Nanobody variants against a PqqD family protein

The target is a PqqD family protein from Bacteroidota: MDTTKYFYRNVIFSKSGNQISLIDIHNPDNEKQELVQWFGIVLQLADGQHTVEELFNLLSHKYKGTPPANLKKTIHSVVDRLAEANFIMLTEDKTELPYYLSMPYEMLDIAKAKKLLKEDQDKFNKE

The starting nanobody, numbered sequentially along its chain: QVQLQESGGGLVQPGGSLRLSCAASGFTFKDSQMSWVRQAPGEGREWVSSIDSFDGFTWYADSVKGRFTIARDNVKNTLYLLMDSLKSDDTAVYYCAKGKTQIFAKDFDYWGQGTQVTVSS

The predicted pose of the binder on its target:
Amino acid sequence: MDTTKYFYRNVIFSKSGNQISLIDIHNPDNEKQELVQWFGIVLQLADGQHTVEELFNLLSHKYKGTPPANLKKTIHSVVDRLAEANFIMLTEDKTELPYYLSMPYEMLDIAKAKKLLKEDQDKFNKE
Amino acid sequence: QVQLQESGGGLVQPGGSLRLSCAASGFTFKDSQMSWVRQAPGEGREWVSSIDSFDGFTWYADSVKGRFTIARDNVKNTLYLLMDSLKSDDTAVYYCAKGKTQIFAKDFDYWGQGTQVTVSS
């Protein structure tokens, strides 16, 4: 993995305390899909403004004492799995998130989010 | 064919300890999230603990935190649950469960037959 790349989330997420889940904005009453803790941590930090290397450095500094020996391997595996699932994207340059990906579902204006999502989907389908 | 076989259950006094094992075959054990789930008589299944397929990161239900330890041996394809300071409320059938994906928590596609743990004075 090229750790100098930026990464950004490509899915809408719900946050309830420490629990991060994926949510279908069109069917919000459906059971949320809770993420394994590491995946939730990385998805939350996938703002398009930081590289994978910067993510590692940030998480290293949050450990009290010495970080776990396998922290880098864990972060790289989590990023790889999220990218393989298309839950995040890796890119050469910083990327601004659209509104509906910029904050947890609970903070969104849902009507605005759905409108912007539809506009983006319509633009993609015409390309 | 995915197979999960639990063992190590039994009768134990309150405050005692047990070590459960789960022998796994028919899938790439090292790439799978593995979990313990328990079911007390007349109750639904309750998630107990999970261990990921990366660095072996572990997490626990609040009811067992500090008393139970989950571990895995990817060479022997075996999952463990070390249970200490057992209480009567821990009485249940304990199931080894395979995660359906590496990404989603508490989403299982295969279970073993279970092993009975009984905590009784």

Every structure and outcome here is a computed prediction, not a measurement.

1. Is the nanobody mutant with D55->G and A105->P worth pursuing for binding? Prediction: No, it binds far worse than the starting design, which remains the baseline. Binder D55 in CDR2 only grazes target N70 and T74, while A105 in CDR3 rests against target E34 and V36 and shares a backbone hydrogen bond with E34. The mutant cannot be placed reliably on the target. Proline's rigid ring may distort CDR3, but neither replacement is tested alone.

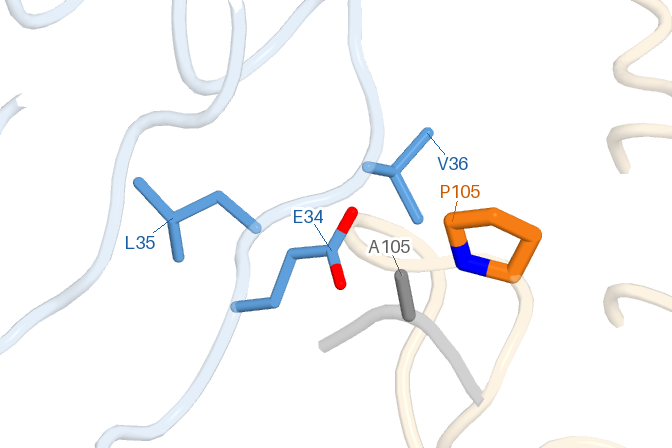
A105->P laid onto the baseline's pose, with the old side chain gray, the new one orange, and target E34, L35 and V36 blue. Here and below, any dashes link polar atoms that lie close in one sampled model; the text counts only contacts that most of the models share.

2. Is the mutant with D55->L and Q102->E better, worse or the same as the baseline for binding? Prediction: Worse, so the baseline stays. Binder D55 lies at the fringe of the interface, and Q102 in CDR3 hydrogen-bonds to target R81. Glutamate might seem a natural partner for that arginine, but the mutant's placement is uncertain, so no new contacts can explain the result.

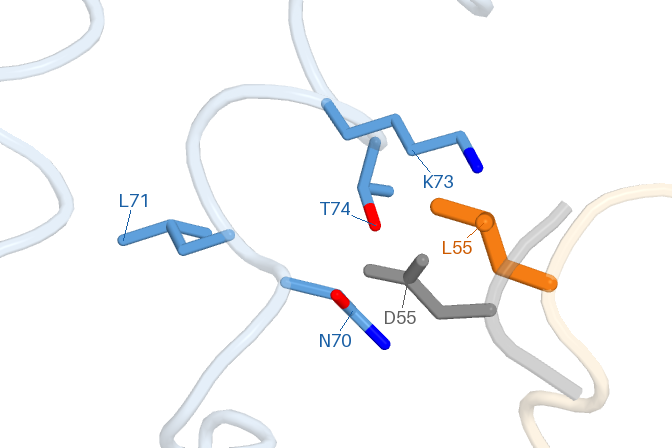
D55->L with target N70, L71, K73 and T74.

3. Would D55->N with I103->A hurt the binder's grip on the target? Prediction: Yes, it would weaken binding greatly, and neither is kept. Binder I103 in CDR3 nestles against target F39, R81 and F87, and its backbone hydrogen-bonds to that of V36. No dependable bound structure emerges. Asparagine preserves aspartate's shape, whereas alanine removes most of a hydrophobic side chain, so lost packing is the likelier cause.

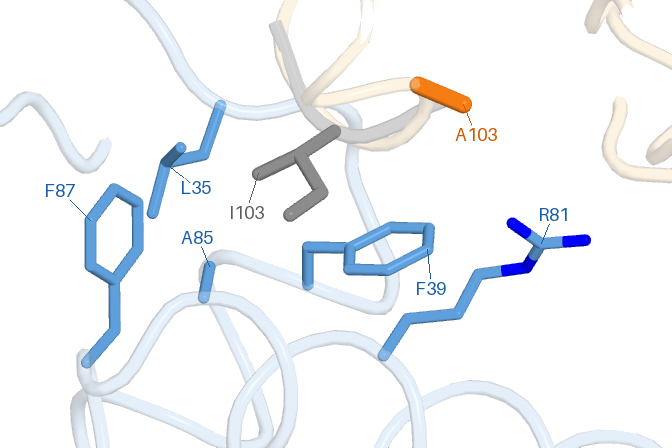
I103->A with target L35, F39, R81, A85 and F87.

4. True or false: with Q33->N and F57->Y, the binder no longer binds as well as the baseline. Prediction: False; it binds better and becomes the baseline. Binder position 33 in CDR1 only brushes target V36, before and after. In CDR2, Y57 keeps phenylalanine's packing against target Q37 and adds a hydrogen bond to it. A polar group suits a glutamine neighbour and plausibly explains the gain, although the replacements are not separated.

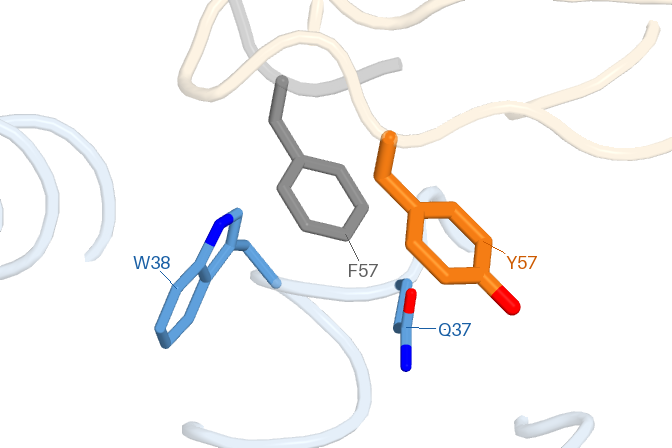
F57->Y with target Q37 and W38.

5. What do D52->W and Y57->S do to the binder's affinity? Prediction: They lower it, and the baseline stands. Binder D52 in CDR2 scarcely reaches target V36 and W38, and tryptophan there does settle against V36. Serine, however, loses both the hydrogen bond and the packing with target Q37, probably because it is too short. Binder F54 gains contact with target V36, but binder D55 and Q102 lose their baseline packing against target W38 and F39, respectively.

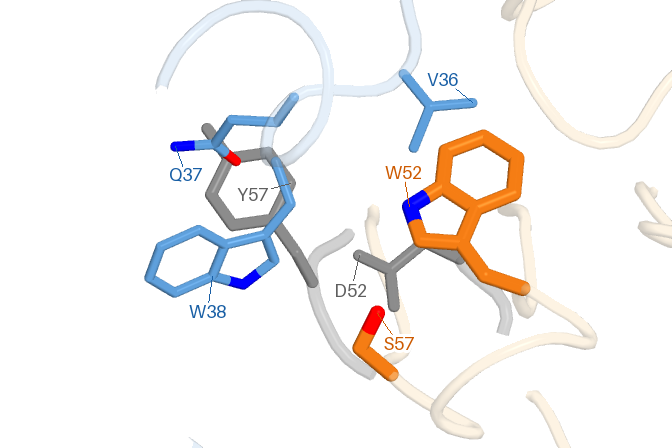
D52->W and Y57->S with target V36, Q37 and W38.

6. Is binding worse or better with Y57->G and A105->P? Prediction: Far worse, so both are dropped. In the baseline, binder Y57 engages target Q37 and binder A105 lies along target E34 and V36. The mutant's contacts cannot be determined, but glycine has no side chain to offer Q37, and proline may again bend CDR3 out of shape.

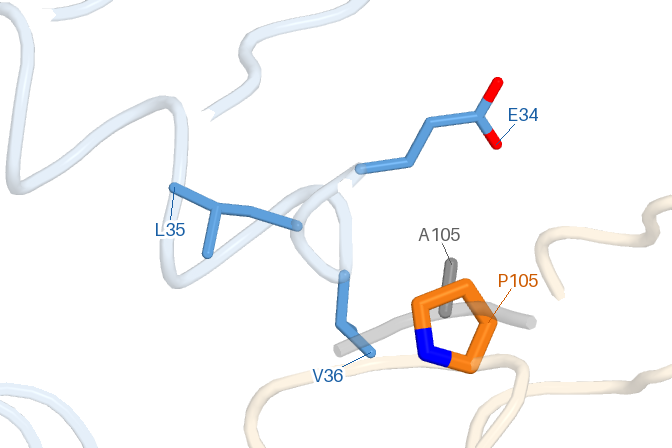
A105->P with target E34, L35 and V36.

7. Is the mutant with Y57->T and F104->L worth pursuing? Prediction: No, it binds far worse, and the baseline is unchanged. Binder F104 in CDR3 lays its ring against target L22, Q33, L35 and F87, a mostly hydrophobic patch. Leucine may fit this patch poorly, and threonine may fall short of tyrosine's partner, target Q37. Without a trustworthy structure, both ideas remain conjecture.

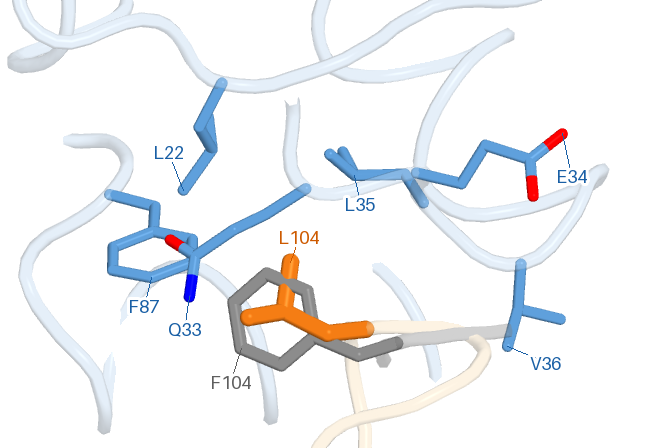
F104->L with target L22, Q33, E34, L35, V36 and F87.

8. Is the mutant with Y57->N and A105->F better, worse or the same as the baseline? Prediction: Far better, and it is the new baseline. Binder N57 gives up packing against target Q37 but still hydrogen-bonds to it. F105 lacks alanine's backbone bond to target E34, yet spreads across Q19 and L35 as well as E34 and V36. Binder D52 and I103 gain packing with target V36 and L35, respectively, while binder D55 stops packing against target W38. Broader coverage of this target loop may drive the gain, though either replacement could contribute.

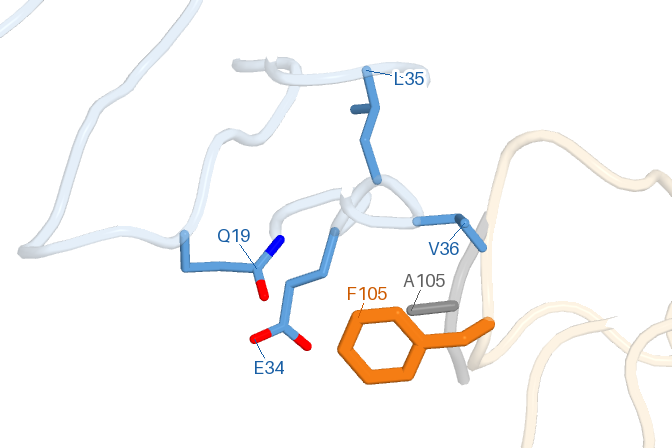
A105->F with target Q19, E34, L35 and V36.

9. Would N33->H with I103->L hurt the binder's grip? Prediction: Yes, severely, so the baseline holds. Binder N33 only skims target V36, whereas I103 sits among target L35, F39, R81 and F87. The mutant has no reliable placement. Leucine matches isoleucine in size but branches differently, so this site may be selective for shape, although histidine could also be responsible.

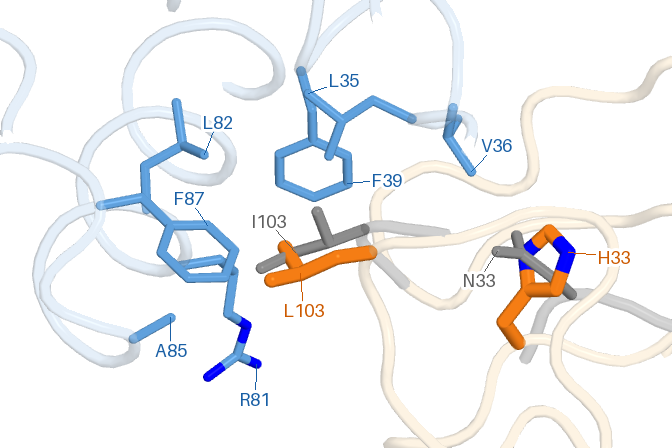
I103->L and N33->H with target L35, V36, F39, R81, L82, A85 and F87.

10. True or false: with I103->W and F105->M, the binder no longer binds as well as the baseline. Prediction: True, it binds far less well, and neither is kept. How the mutant would sit is unclear. Tryptophan may be too bulky for isoleucine's place beside target F39 and F87, and methionine may not reproduce the ring's spread from target Q19 to V36.

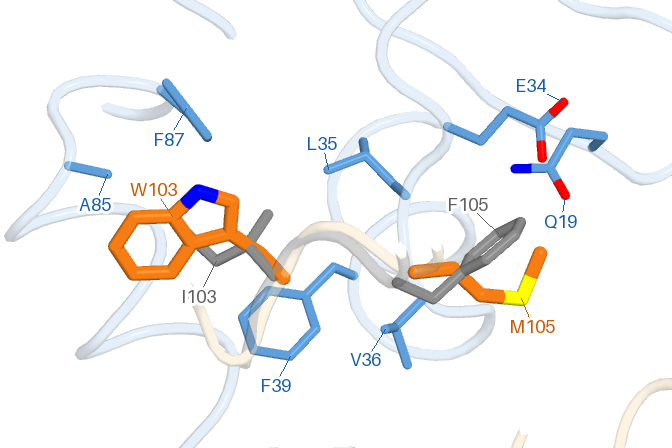
I103->W and F105->M with target Q19, E34, L35, V36, F39, A85 and F87.

11. What do F54->Y and D55->G do to affinity? Prediction: They lower it sharply, leaving the baseline in place. Binder F54 in CDR2 leans on target W38, F39, T74 and V78, and D55 in this baseline hydrogen-bonds to W38. No credible complex results. Tyrosine's hydroxyl may be unwelcome on this largely nonpolar helical surface, while glycine removes a polar side chain and may loosen CDR2.

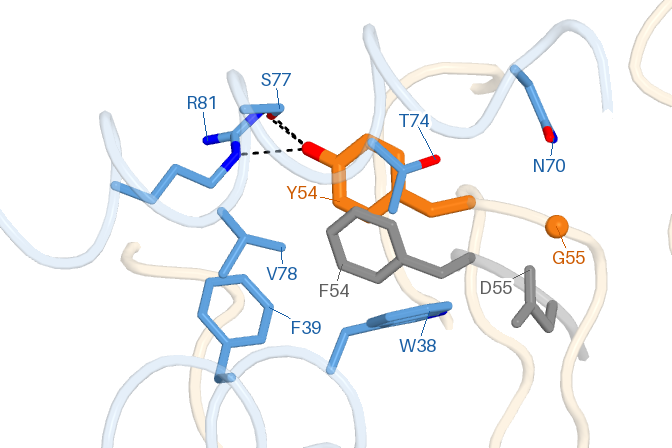
F54->Y and D55->G with target W38, F39, N70, T74, S77, V78 and R81.

12. Is binding worse or better with W59->Y and F104->M? Prediction: Neither; it is about the same, and the baseline is retained. Binder position 59 in CDR2 trades packing against target V36 for a hydrogen bond to the backbone of Q37. M104 keeps target Q33, L35 and F87 but misses L22, and binder I103 loses target L35. Flexible methionine seems able to cover much of the ring's patch, though gains and losses may be cancelling.

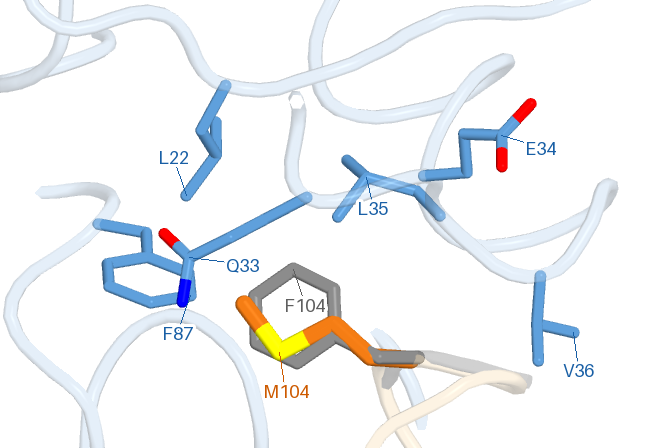
F104->M with target L22, Q33, E34, L35, V36 and F87.

13. Is the mutant with F54->V and F104->H worth pursuing? Prediction: No, it binds far worse and is set aside. Its position on the target is unresolved. Valine offers less surface to target W38 and F39 than phenylalanine does, and histidine brings polar atoms to the patch around target L22, L35 and F87. Either could weaken hydrophobic packing.

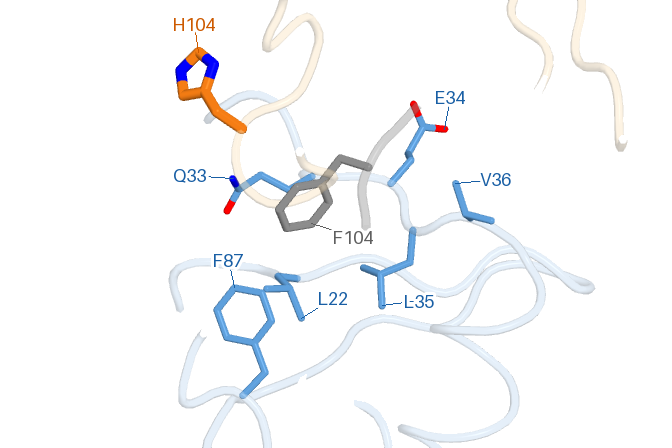
F104->H laid onto the baseline's pose, with target L22, Q33, E34, L35, V36 and F87.

14. Is the mutant with F54->I and F105->P better, worse or the same as the baseline? Prediction: Far worse, so the baseline stays. The binder loses the ring facing the target's helices and the ring covering target Q19, E34, L35 and V36, and the new contacts are unknown. Isoleucine at least remains a sizeable hydrophobic residue, while proline at 105 is suspect from earlier mutants.

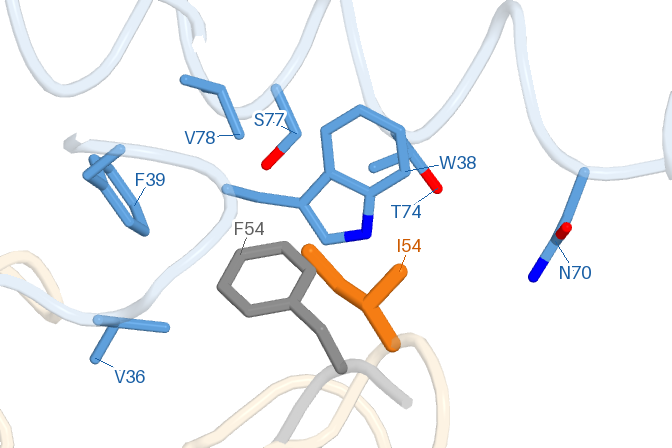
F54->I with target V36, W38, F39, N70, T74, S77 and V78.

15. Would D55->G with F105->P hurt the binder's grip? Prediction: Yes, greatly, and both are discarded. G55 loses the hydrogen bond to target W38, and P105 retains only target L35 among phenylalanine's partners. Also gone are binder F54's packing with target V78, binder N57's hydrogen bond to target Q37 and binder K106's salt bridge to target E34. Such scattered losses suggest that both binder loops sit less snugly.

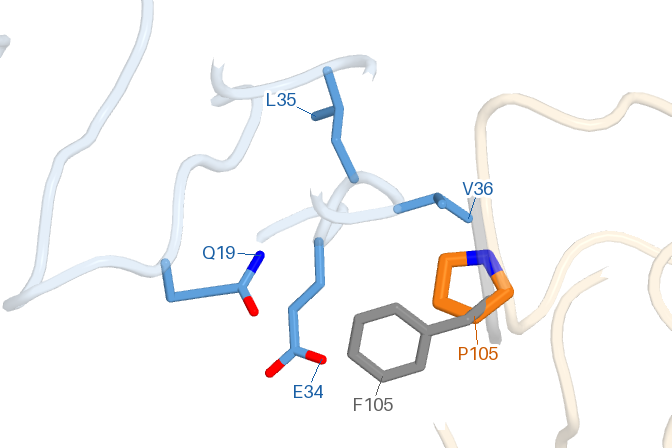
F105->P with target Q19, E34, L35 and V36.

16. True or false: with N33->Q and F105->P, the binder no longer binds as well as the baseline. Prediction: True, by a wide margin, so the baseline continues. Binder residue 33 still only brushes target V36, while P105 keeps V36 alone of the ring's partners. Binder D52 and I103 lose their packing with target V36 and L35, respectively. With so little changing at 33, proline is the probable cause.

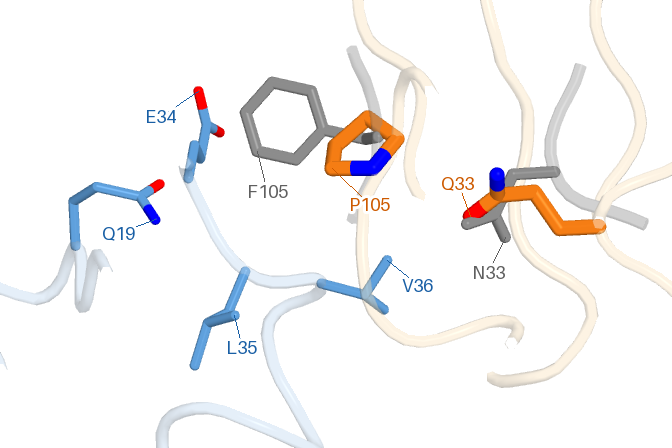
F105->P and N33->Q with target Q19, E34, L35 and V36.

17. What do F54->I and F105->V do to affinity? Prediction: They raise it, and this mutant becomes the baseline. I54 keeps target W38 and F39 but lets go of T74 and V78. V105 gives up target Q19 and L35, holds E34 and V36, and restores the backbone hydrogen bond with E34. Binder W59 gains a hydrogen bond to target E34, and binder K106 shifts its salt bridge from target E34 to E31. Mutant 14 differs only in having proline at 105, so valine is clearly preferred there, perhaps because it combines hydrophobic packing with an ordinary backbone.

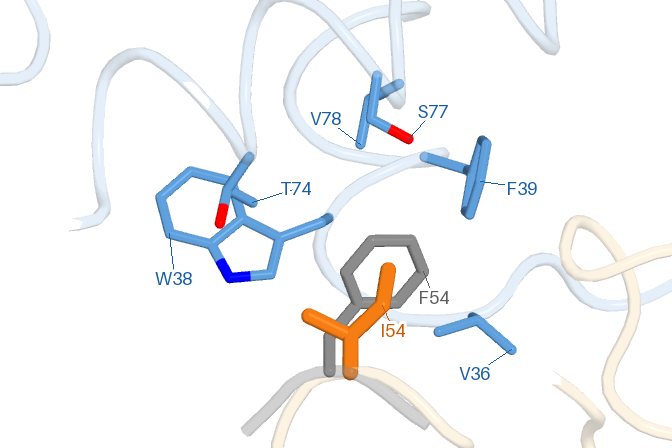
F54->I with target V36, W38, F39, T74, S77 and V78.

The best design is mutant 17, predicted to bind far better than the start, with a confidently modelled interface. Its net replacements are Q33->N, F54->I, F57->N and A105->V.

Its sequence: QVQLQESGGGLVQPGGSLRLSCAASGFTFKDSNMSWVRQAPGEGREWVSSIDSIDGNTWYADSVKGRFTIARDNVKNTLYLLMDSLKSDDTAVYYCAKGKTQIFVKDFDYWGQGTQVTVSS

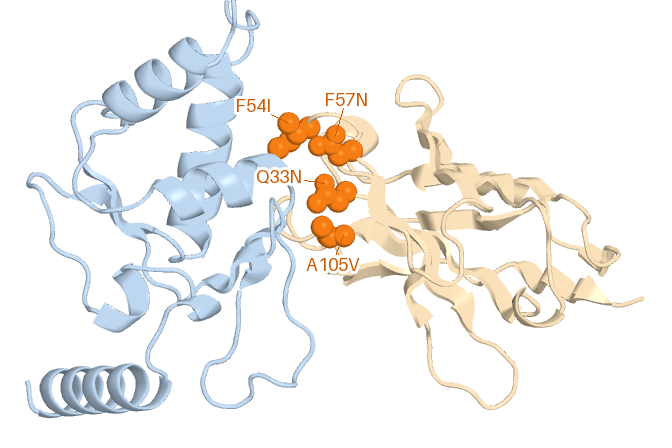
The whole final complex, with the target pale blue, the binder pale orange and the side chains that differ from the start as orange spheres.

What does this target want from a binder? The predictions favor a CDR3 that runs along target E34, L35 and V36, with binder 103 and 105 pairing backbone to backbone with V36 and E34 in the best design. They favor isoleucine at 103, among target L35, F39, R81, L82 and F87, and phenylalanine at 104 on the neighbouring hydrophobic patch, where methionine is tolerated alongside W59->Y. At 105 they favor valine or phenylalanine. Binder K106 supplies a positive charge for target E31 or E34.

In CDR2, the predictions favor isoleucine or phenylalanine at 54 against target W38 and F39, and asparagine or tyrosine at 57 to hydrogen-bond with target Q37. The best design also keeps binder D55 for target W38, and binder D52 and W59 against target V36.

The clearest thing to avoid is proline at binder 105, since every mutant carrying it is predicted to bind far worse. F105 does well without the backbone bond, so proline's constraint on loop shape probably matters too. The predictions also disfavor mutants with alanine, leucine or tryptophan at 103, leucine or histidine at 104, tyrosine or valine at 54, glycine, serine or threonine at 57, or any tested replacement of D55. Each of these comes paired with another replacement, so its individual cost is uncertain.